# Side-chain swaps in a minibinder against phosphohistidine phosphatase

The binder covers a varied surface of phosphohistidine phosphatase: a pocket rich in arginine and histidine, the loops around it, and a neighbouring helical patch of acidic and nonpolar side chains. All structures and binding effects described here are computed, and none is an experimental measurement.

Target sequence: MQRLILLRHGKAERESMSGDDHARRLTPRGRRDALEAGQRLAEMGFVPDLALVSDAARTQETWESLQPVCEACQVRIDPSLYHAEAQTVLDRVREAADGAGTILVIGHNPGLHELVLRLLIEGGASSDLLNTARSRFPTSAAAVFLFNGQGRPVYDGLMMPPRGGFD

Starting binder, 88 residues: DDDDEDFDIEDYFDEAHIRILRAVRPGARGRFGRKRALVDNLRELKRRYRAGDRDLLREFRRLGITDPERYIHNIRYGLKYLYPEYFV

Here is the predicted structure of the unmutated complex.
């Protein structure tokens, strides 16, 4: 694995029909934002060949919305990523690393946001970059890390939708 | 620091976490205000959970959350990285 993309799912409805958090679906804005996020990542050269996706409705719908941008990408729906803590997300990435060049993770805060901050700290990110990333990690935000030959993360990109979404 | 200008709890937490934090303090409306208030809510959440608070346990069940300790742990880790000055 050379690159890791950590993407928070798109904006979701406040409730599901069943009442279960796992079943909450994307809003129409969340679907548009997910596609826009995928398009912007592709324009920056960040196209995944493997997606690790939480099995929540909103994370799967985020994948479905952005999938047209990465038609050759394999997807793995993984229930262990549903509200996973940062270490669990990282463990799943490491288990998949030998089989992929660029891995996309679609997951949830706060665990995903915590992992972003952890990797920035491990990579020696500047105080300004850390403060920017700490200040927010909204729905459809993405952080990109390049892994060198020693497995150390290097910050490679941060994409933040403006408040209210991409438009 | 400034509590209202750029703070939006949805930028940090998912809706389920927000609902659990709000259930701890039902009178709190809108944003959670200052960063300190979020840490105080986490402390109250832990206290009520340890006490077996039935309203809190009902809210976890209503959301379909089967492992409340893991959920509380995730909130703590999120707040620790966001606001390390409030954690000893």
């Amino acid at each position: 694995m050379q690159r890791l993309i950590l993407l928070r799912h798109g904006k979701a409805e406040r409730e599901s029909m069943s009442g279960d958090d796992h079943a909450r679906r994307l809003t129409p804005r969340g679907r548009r934002d997910a596609l826009e996020a995928g398009q912007r990542l592709a324009e920056m050269g960040f196209v995944p060949d493997l997606a690790l996706v939480s099995d929540a409705a909103r994370t799967q719908e985020t994948w479905e919305s952005l999938q047209p941008v990465c038609e050759a990408c394999q997807v793995r729906i993984d229930p262990s990523l549903y509200h996973a803590e940062a270490q669990t997300v990282l463990d799943r990435v490491r288990e998949a690393a030998d089989g992929a060049g660029t891995i996309l993770v679609i997951g949830h805060n706060p665990g995903l946001h915590e992992l972003v901050l952890r990797l920035l700290i491990e990579g020696g990110a500047s105080s300004d970059l850390l403060n920017t990333a700490r200040s927010r990690f909204p729905t459809s935000a993405a952080a990109v890390f390049l892994f060198n030959g020693q497995g150390r993360p290097v910050y490679d990109g941060l994409m933040m939708p403006p408040r209210g979404g991409f438009d | 620091d400034d509590d209202d200008e750029d703070f939006d709890i949805e930028d940090y937490f998912d809706e389920a976490h927000i609902r659990i934090l709000r259930a701890v303090r039902p009178g709190a409306r809108g944003r959670f205000g200052r960063k300190r208030a979020l840490v105080d809510n986490l402390r109250e959440l832990k206290r009520r959970y340890r006490a077996g608070d039935r309203d809190l346990l009902r809210e976890f069940r209503r959301l379909g959350i089967t492992d409340p300790e893991r959920y509380i742990h995730n909130i703590r880790y999120g707040l620790k990285y966001l606001y390390p000055e409030y954690f000893v």

The binder meets this surface mainly through its N-terminal loop and helices 1 and 4. Each variant is built on the best design so far, the incumbent, and its swaps are carried forward only if it ranks higher.

## Variant 1: E10D+P68A

Binder Glu10, in the N-terminal loop, forms a salt bridge with target Lys11 and a backbone hydrogen bond to target Arg8. Pro68, in binder helix 4, has no steady target contact. Per the model, E10D+P68A probably leaves recognition of the target intact, and the starting design stays.

The shorter Asp10 keeps the backbone bond but loses the salt bridge, while Ala68 makes no lasting contact. The bridge therefore seems dispensable.

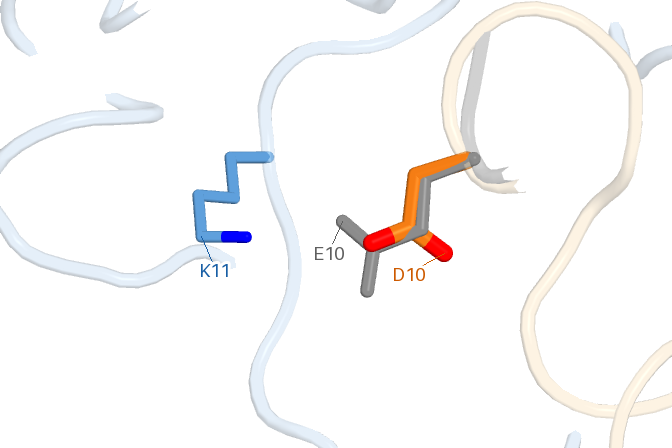
E10D beside target Lys11, with the old side chain gray, the new one orange and target residues blue. Dashes in these pictures mark polar contacts in a single prediction; the text follows the consensus of the predictions, so the two can differ.

## Variant 2: F13R+R70L

Binder loop residue Phe13 rests on target Pro110 and bonds through its backbone to target Arg8. Arg70, in helix 4, hydrogen-bonds to the backbone of target His83. Following F13R+R70L, the target is expected to be bound worse than by the incumbent.

The model finds no reliable placement, so new contacts cannot be read. An arginine near a basic pocket may be unfavorable, and a leucine side chain cannot hydrogen-bond, but neither swap is isolated.

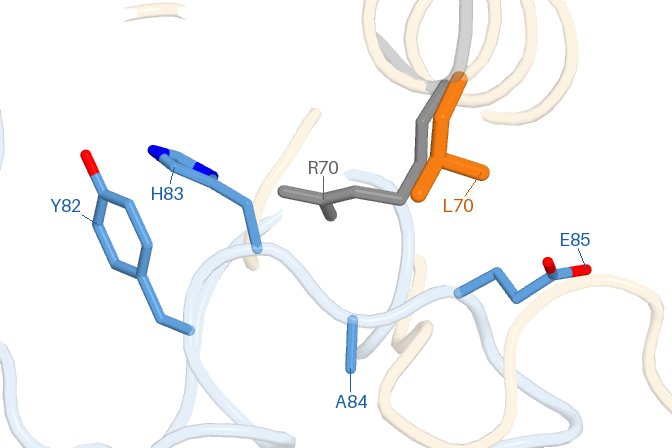
R70L laid onto the earlier design's pose, near target Tyr82, His83, Ala84 and Glu85.

## Variant 3: H73R

His73, in binder helix 4, only grazes target Glu85. The predicted consequence of H73R is strengthened binding, and this variant becomes the incumbent.

Arg73 lies against Glu85 and forms a salt bridge with it. Arginine is longer than histidine and more reliably positive, which probably suits this acidic loop residue.

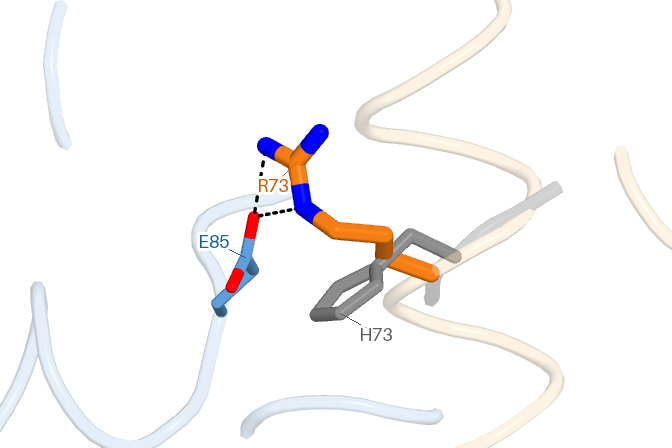
H73R beside target Glu85.

## Variant 4: A16R+L82F

Ala16, in binder helix 1, sits against target Asp21, and Leu82, in helix 4, against target Arg134. When A16R+L82F is set against the incumbent, its modelled binding is far inferior.

No dependable pose emerges. Both swaps add bulk at existing contacts, so crowding is plausible, but either could be responsible.

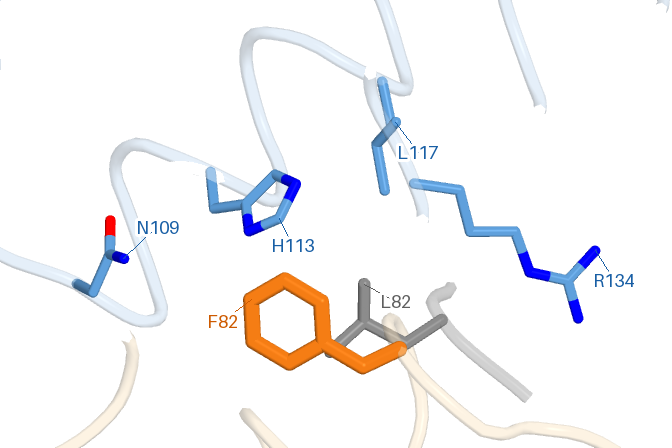
L82F among target Asn109, His113, Leu117 and Arg134.

## Variant 5: D8N+L82E

Binder loop residue Asp8 forms a salt bridge with target Arg163, while binder Leu82 leans on target Arg134. Relative to the incumbent, D8N+L82E is predicted to bind worse.

Neutral Asn8 scarcely reaches Arg163, and Glu82 only brushes target Ser135, forming no bridge to Arg134. Either lost contact could explain the decline. Placing opposite charges near each other does not ensure that they pair.

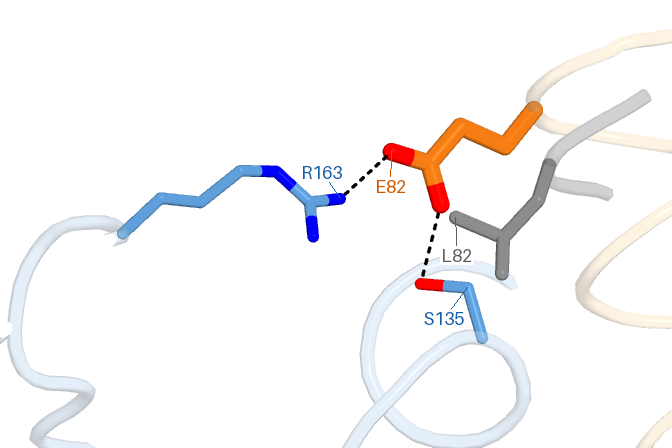
L82E near target Ser135 and Arg163, with the old binder laid onto the new pose.

## Variant 6: N74Y

Asn74, in binder helix 4, nestles against target Pro110. Against the incumbent, N74Y loses heavily on predicted affinity.

Tyr74 touches target Pro110, His113 and Glu114 and hydrogen-bonds to His113, but the pose shifts. Binder Phe13 leaves Pro110, binder His17 leaves target His83, and binder Leu63 loses its backbone bond to target Asp21. The ring seems to fit only at the expense of contacts elsewhere.

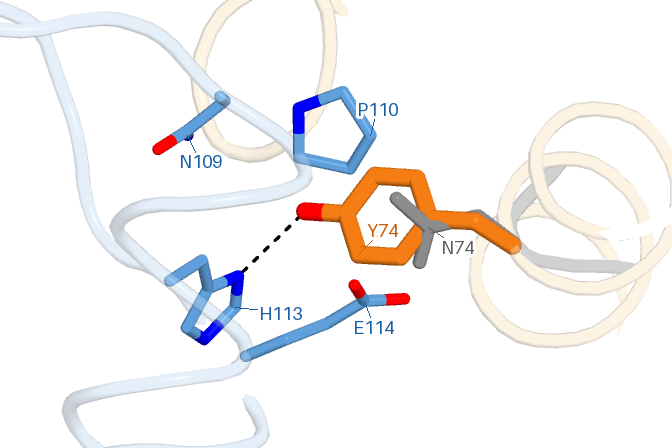
N74Y near target Asn109, Pro110, His113 and Glu114, with the old binder laid onto the new pose.

## Variant 7: Y77T

Tyr77, in binder helix 4, makes only glancing contact with target Glu85 and Glu114. Per the model, Y77T probably leaves recognition unchanged, so the incumbent stays.

Thr77 settles against Glu114, while some contacts elsewhere lapse, including the hydrogen bond from binder Asp14 to target His9. The aromatic ring appears unnecessary here.

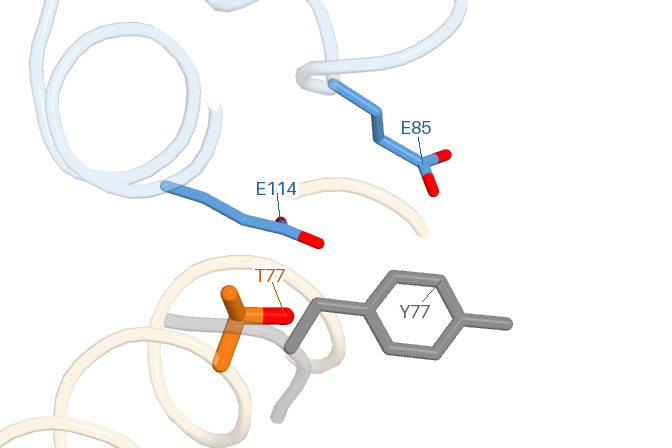
Y77T beside target Glu85 and Glu114.

## Variant 8: Y81I

Tyr81, in binder helix 4, spans target Glu114, Leu117, Arg118 and Ile121, and its backbone bonds to target Arg134. Following Y81I, the target is expected to be bound about as well as by the incumbent, which is retained.

Ile81 keeps the contacts with Glu114, Leu117 and Arg134. In the binder's loop, Tyr12 gains contacts as Glu10 and Asp11 lose some. A smaller nonpolar side chain apparently suffices.

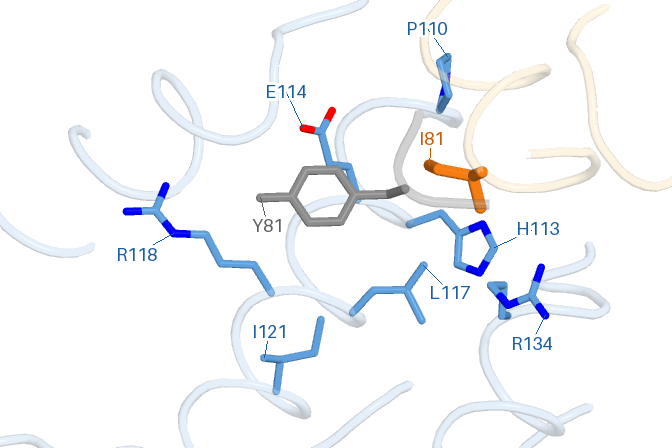
Y81I among target residues including Glu114, Leu117, Arg118, Ile121 and Arg134.

## Variant 9: N74H

Histidine replaces binder Asn74, which rests on target Pro110. The computed consequence of N74H is weakened binding.

His74 contacts target His83, Glu85 and Pro110, but binder Arg73 no longer lies against Glu85, and binder Glu10 loses a salt bridge to target Arg14. Even this smaller ring may crowd its neighbours.

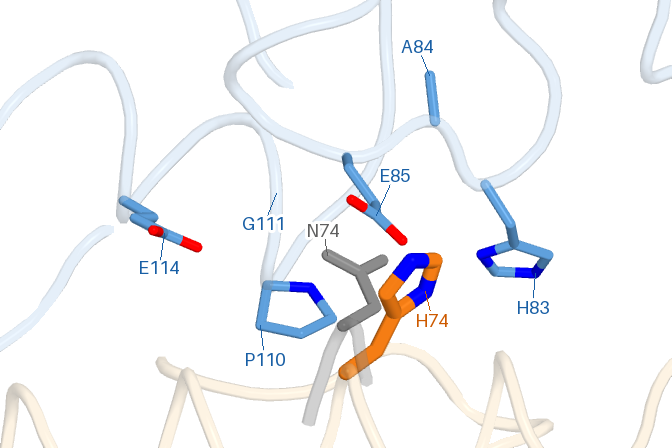
N74H among target residues including His83, Glu85 and Pro110.

## Variant 10: R22M

Arg22, in binder helix 1, lies near another positive charge, target Arg14. When R22M is set against the incumbent, its predicted binding is indistinguishable, and the swap is not kept.

Met22 has no steady target contact, and binder Tyr71 loses its hydrogen bond to target His83. The repulsion may have been mild, or its relief may be offset by that loss.

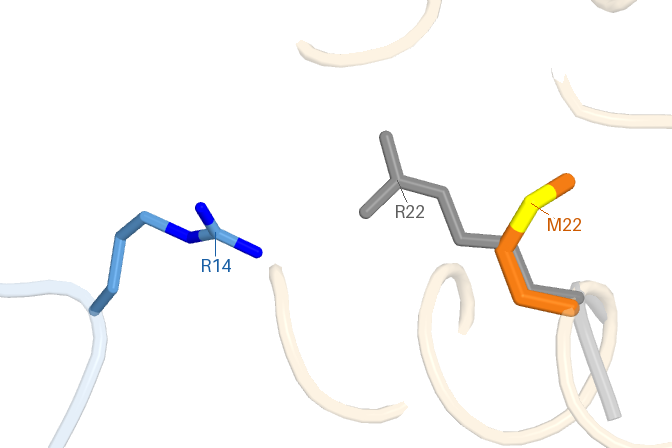
R22M beside target Arg14.

## Variant 11: Y77T+Y81I

Two helix 4 swaps now come together, replacing binder Tyr77, which skims target Glu85 and Glu114, and binder Tyr81, which covers the patch around target Leu117. Relative to the incumbent, Y77T+Y81I is predicted to bind better, and both swaps join H73R.

Thr77 touches target Pro110 and Glu114, and Ile81 touches Glu114 and Leu117. Binder Tyr12 gains contacts with target Arg8, Asn109 and Pro110, as it does with Y81I alone. Since each swap alone is neutral, removing both rings may be what lets the helix seat more favorably.

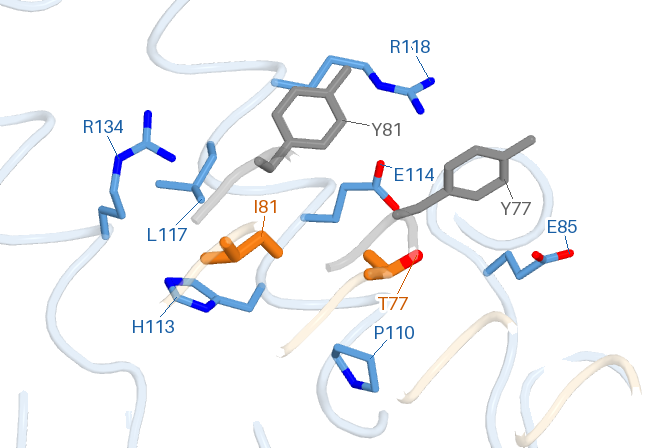
Y77T+Y81I among target residues including Glu85, Pro110, Glu114 and Leu117.

## Variant 12: L42Y

Leu42, in binder helix 2, has no regular contact with the target. Against the incumbent, L42Y ties on predicted affinity and is set aside.

Tyr42 also stays clear of the target, which probably explains the tie, although binder Phe13 loses its contact with target Pro110.

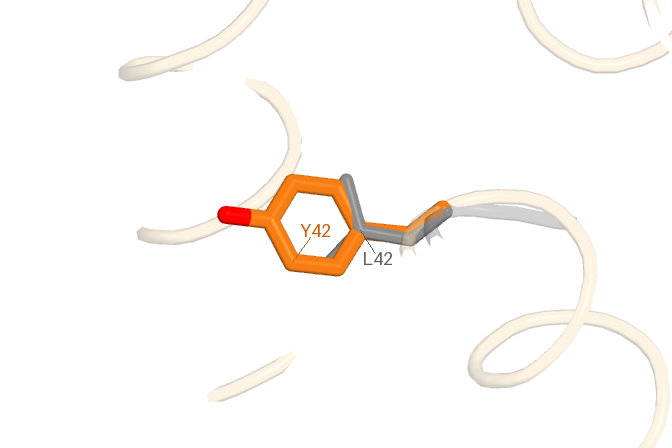
L42Y, with no target residue close enough to be drawn.

## Variant 13: N74I

In this incumbent, binder Asn74 touches target Pro110 and hydrogen-bonds to the backbone of target His83. Per the model, N74I probably impairs recognition of the target.

Ile74 contacts target His83, Glu85 and Pro110, while binder Thr77 comes away from Pro110. The branched, nonpolar side chain cannot supply asparagine's hydrogen bond and may fit the space less well.

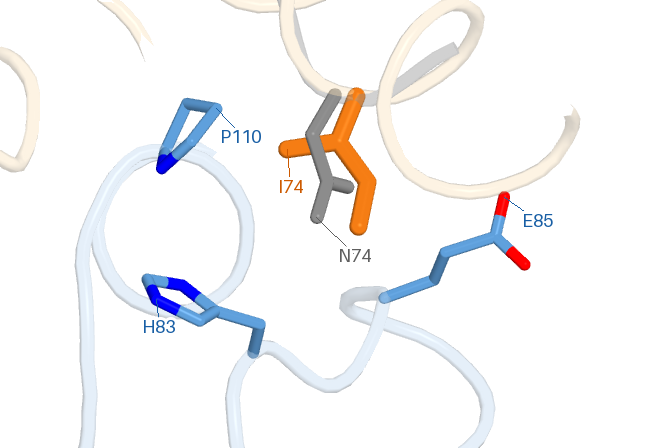
N74I beside target His83, Glu85 and Pro110.

## Variant 14: Y71L

Tyr71, in binder helix 4, lies against target His83 and hydrogen-bonds to both it and target Tyr82. Following Y71L, the target is expected to be bound better than by the incumbent, so the swap is carried forward.

Leu71 keeps the packing without the hydrogen bonds. Binder Arg70 now bonds to the backbone of Tyr82 and rests on His83, though the binder's loop loses a few contacts. The smaller leucine may give Arg70 room to engage.

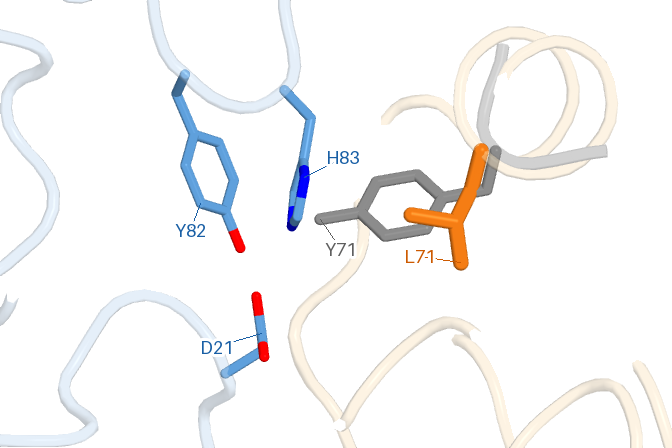
Y71L beside target Asp21, Tyr82 and His83.

## Variant 15: Y12W+D14K

In the binder's loop, Tyr12 touches target Asn109, Pro110 and His113 and hydrogen-bonds to His113. Binder Asp14 forms salt bridges with target Arg24 and Arg58 and a hydrogen bond with target His9. The predicted consequence of Y12W+D14K is greatly weakened binding.

The pose shifts, Trp12 moves to target Asp21 and His83, and Lys14 finds no steady partner. Reversing the charge in a basic pocket is a likely cause, but its effect cannot be separated from that of the larger ring.

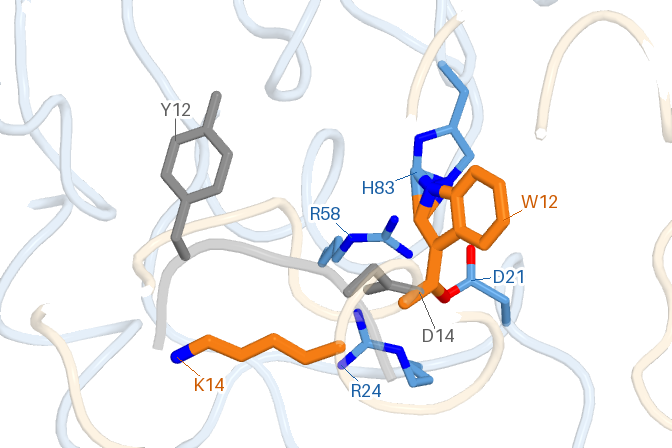
Y12W+D14K near target Asp21, Arg24, Arg58 and His83, with the old binder laid onto the new pose.

## Variant 16: L42Y

Binder Leu42, still without a steady target contact, is swapped again, now with Leu71 present. Set against the incumbent, L42Y is indistinguishable in modelled binding and is not adopted.

Tyr42 again finds no partner, consistent with a position outside the interface.

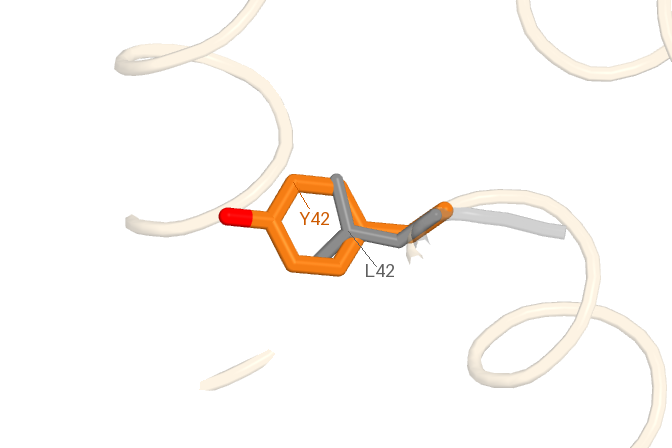
L42Y, with no target residue near enough to appear.

## Variant 17: N74Y

Tyrosine again replaces binder Asn74, which contacts target Pro110 and the backbone of target His83, now with three nearby binder tyrosines gone. Relative to the incumbent, N74Y is predicted to bind far worse.

Tyr74 contacts target His83, Asn109 and Pro110 and bonds to the Asn109 backbone. Binder Tyr12 loses its backbone bond to Asn109, and binder Leu63 its bond to target Asp21. The ring seems disruptive even with smaller neighbours.

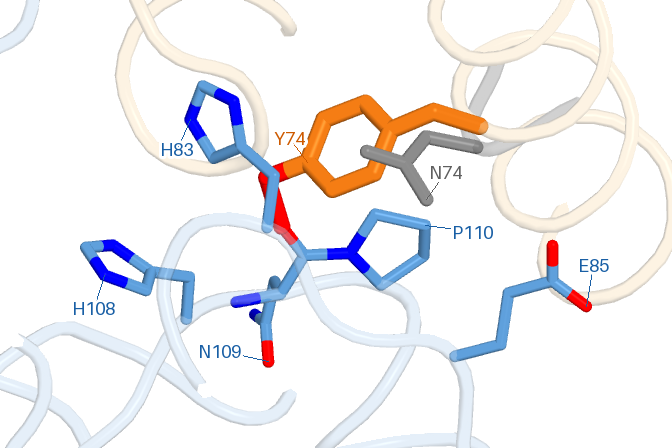
N74Y among target His83, Glu85, His108, Asn109 and Pro110.

## Variant 18: E15D+H17E

In binder helix 1, Glu15 lies along target Arg14 and Arg24, forming a salt bridge with Arg14, while His17 grazes target His83, Asn109 and Pro110. Against the incumbent, E15D+H17E loses on predicted affinity.

Asp15 hardly reaches the arginines. Glu17 hydrogen-bonds to His83, but binder Leu71 loses its contact there. Either the shortened acid or the disturbance around His83 could account for the decline.

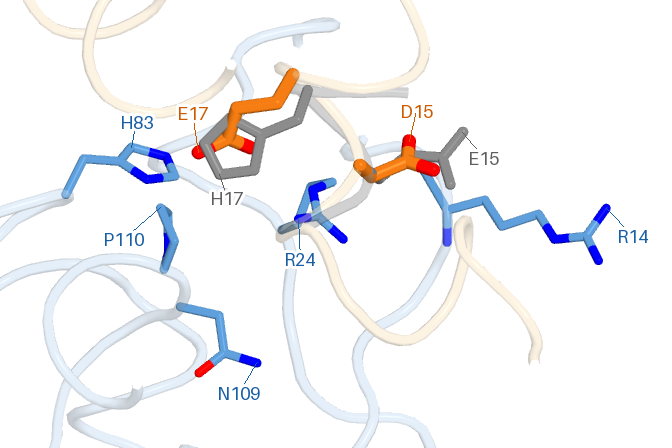
E15D+H17E near target Arg14, Arg24, His83, Asn109 and Pro110.

## The resulting design: Y71L+H73R+Y77T+Y81I

The overall best is variant 14, whose swaps from the start all lie in helix 4. Its predicted binding is far better than that of the starting design, and its interface is modelled with confidence.

Final sequence: DDDDEDFDIEDYFDEAHIRILRAVRPGARGRFGRKRALVDNLRELKRRYRAGDRDLLREFRRLGITDPERLIRNIRTGLKILYPEYFV

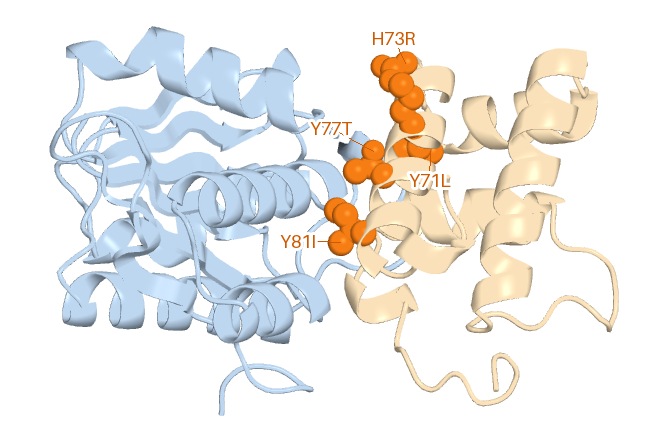
The whole final complex, with the target pale blue, the binder pale orange and the side chains that differ from the start as orange spheres.

## What this target wants from a binder

At the basic pocket, the predictions favor keeping binder Asp14 against target His9, Arg24 and Arg58, with binder Tyr12 on target Asn109, Pro110 and His113 and the loop backbone bonded to target Arg8. In helix 1, they favor the long acid Glu15 beside target Arg14 and the small Ala16 beside target Asp21. These positions are changed only in pairs, so their individual importance is inferred.

Along binder helix 4, the predictions favor leucine at 71 on target His83, arginine at 73 paired with target Glu85, and a small, polar asparagine at 74 between target His83 and Pro110. Compact threonine at 77 and isoleucine at 81 together cover target Pro110, Glu114 and Leu117, and they help only in combination.

The clearest thing to avoid is a ring or a branched nonpolar side chain at binder position 74, especially tyrosine. Paired swaps that put a positive charge at binder position 13, 14 or 16, or that replace binder Leu82, also fare poorly, whereas the swaps tried at 10, 22, 42 and 68 matter little. In these predictions, extra contacts at one position are a poor guide, and a swap has to be judged across the whole interface.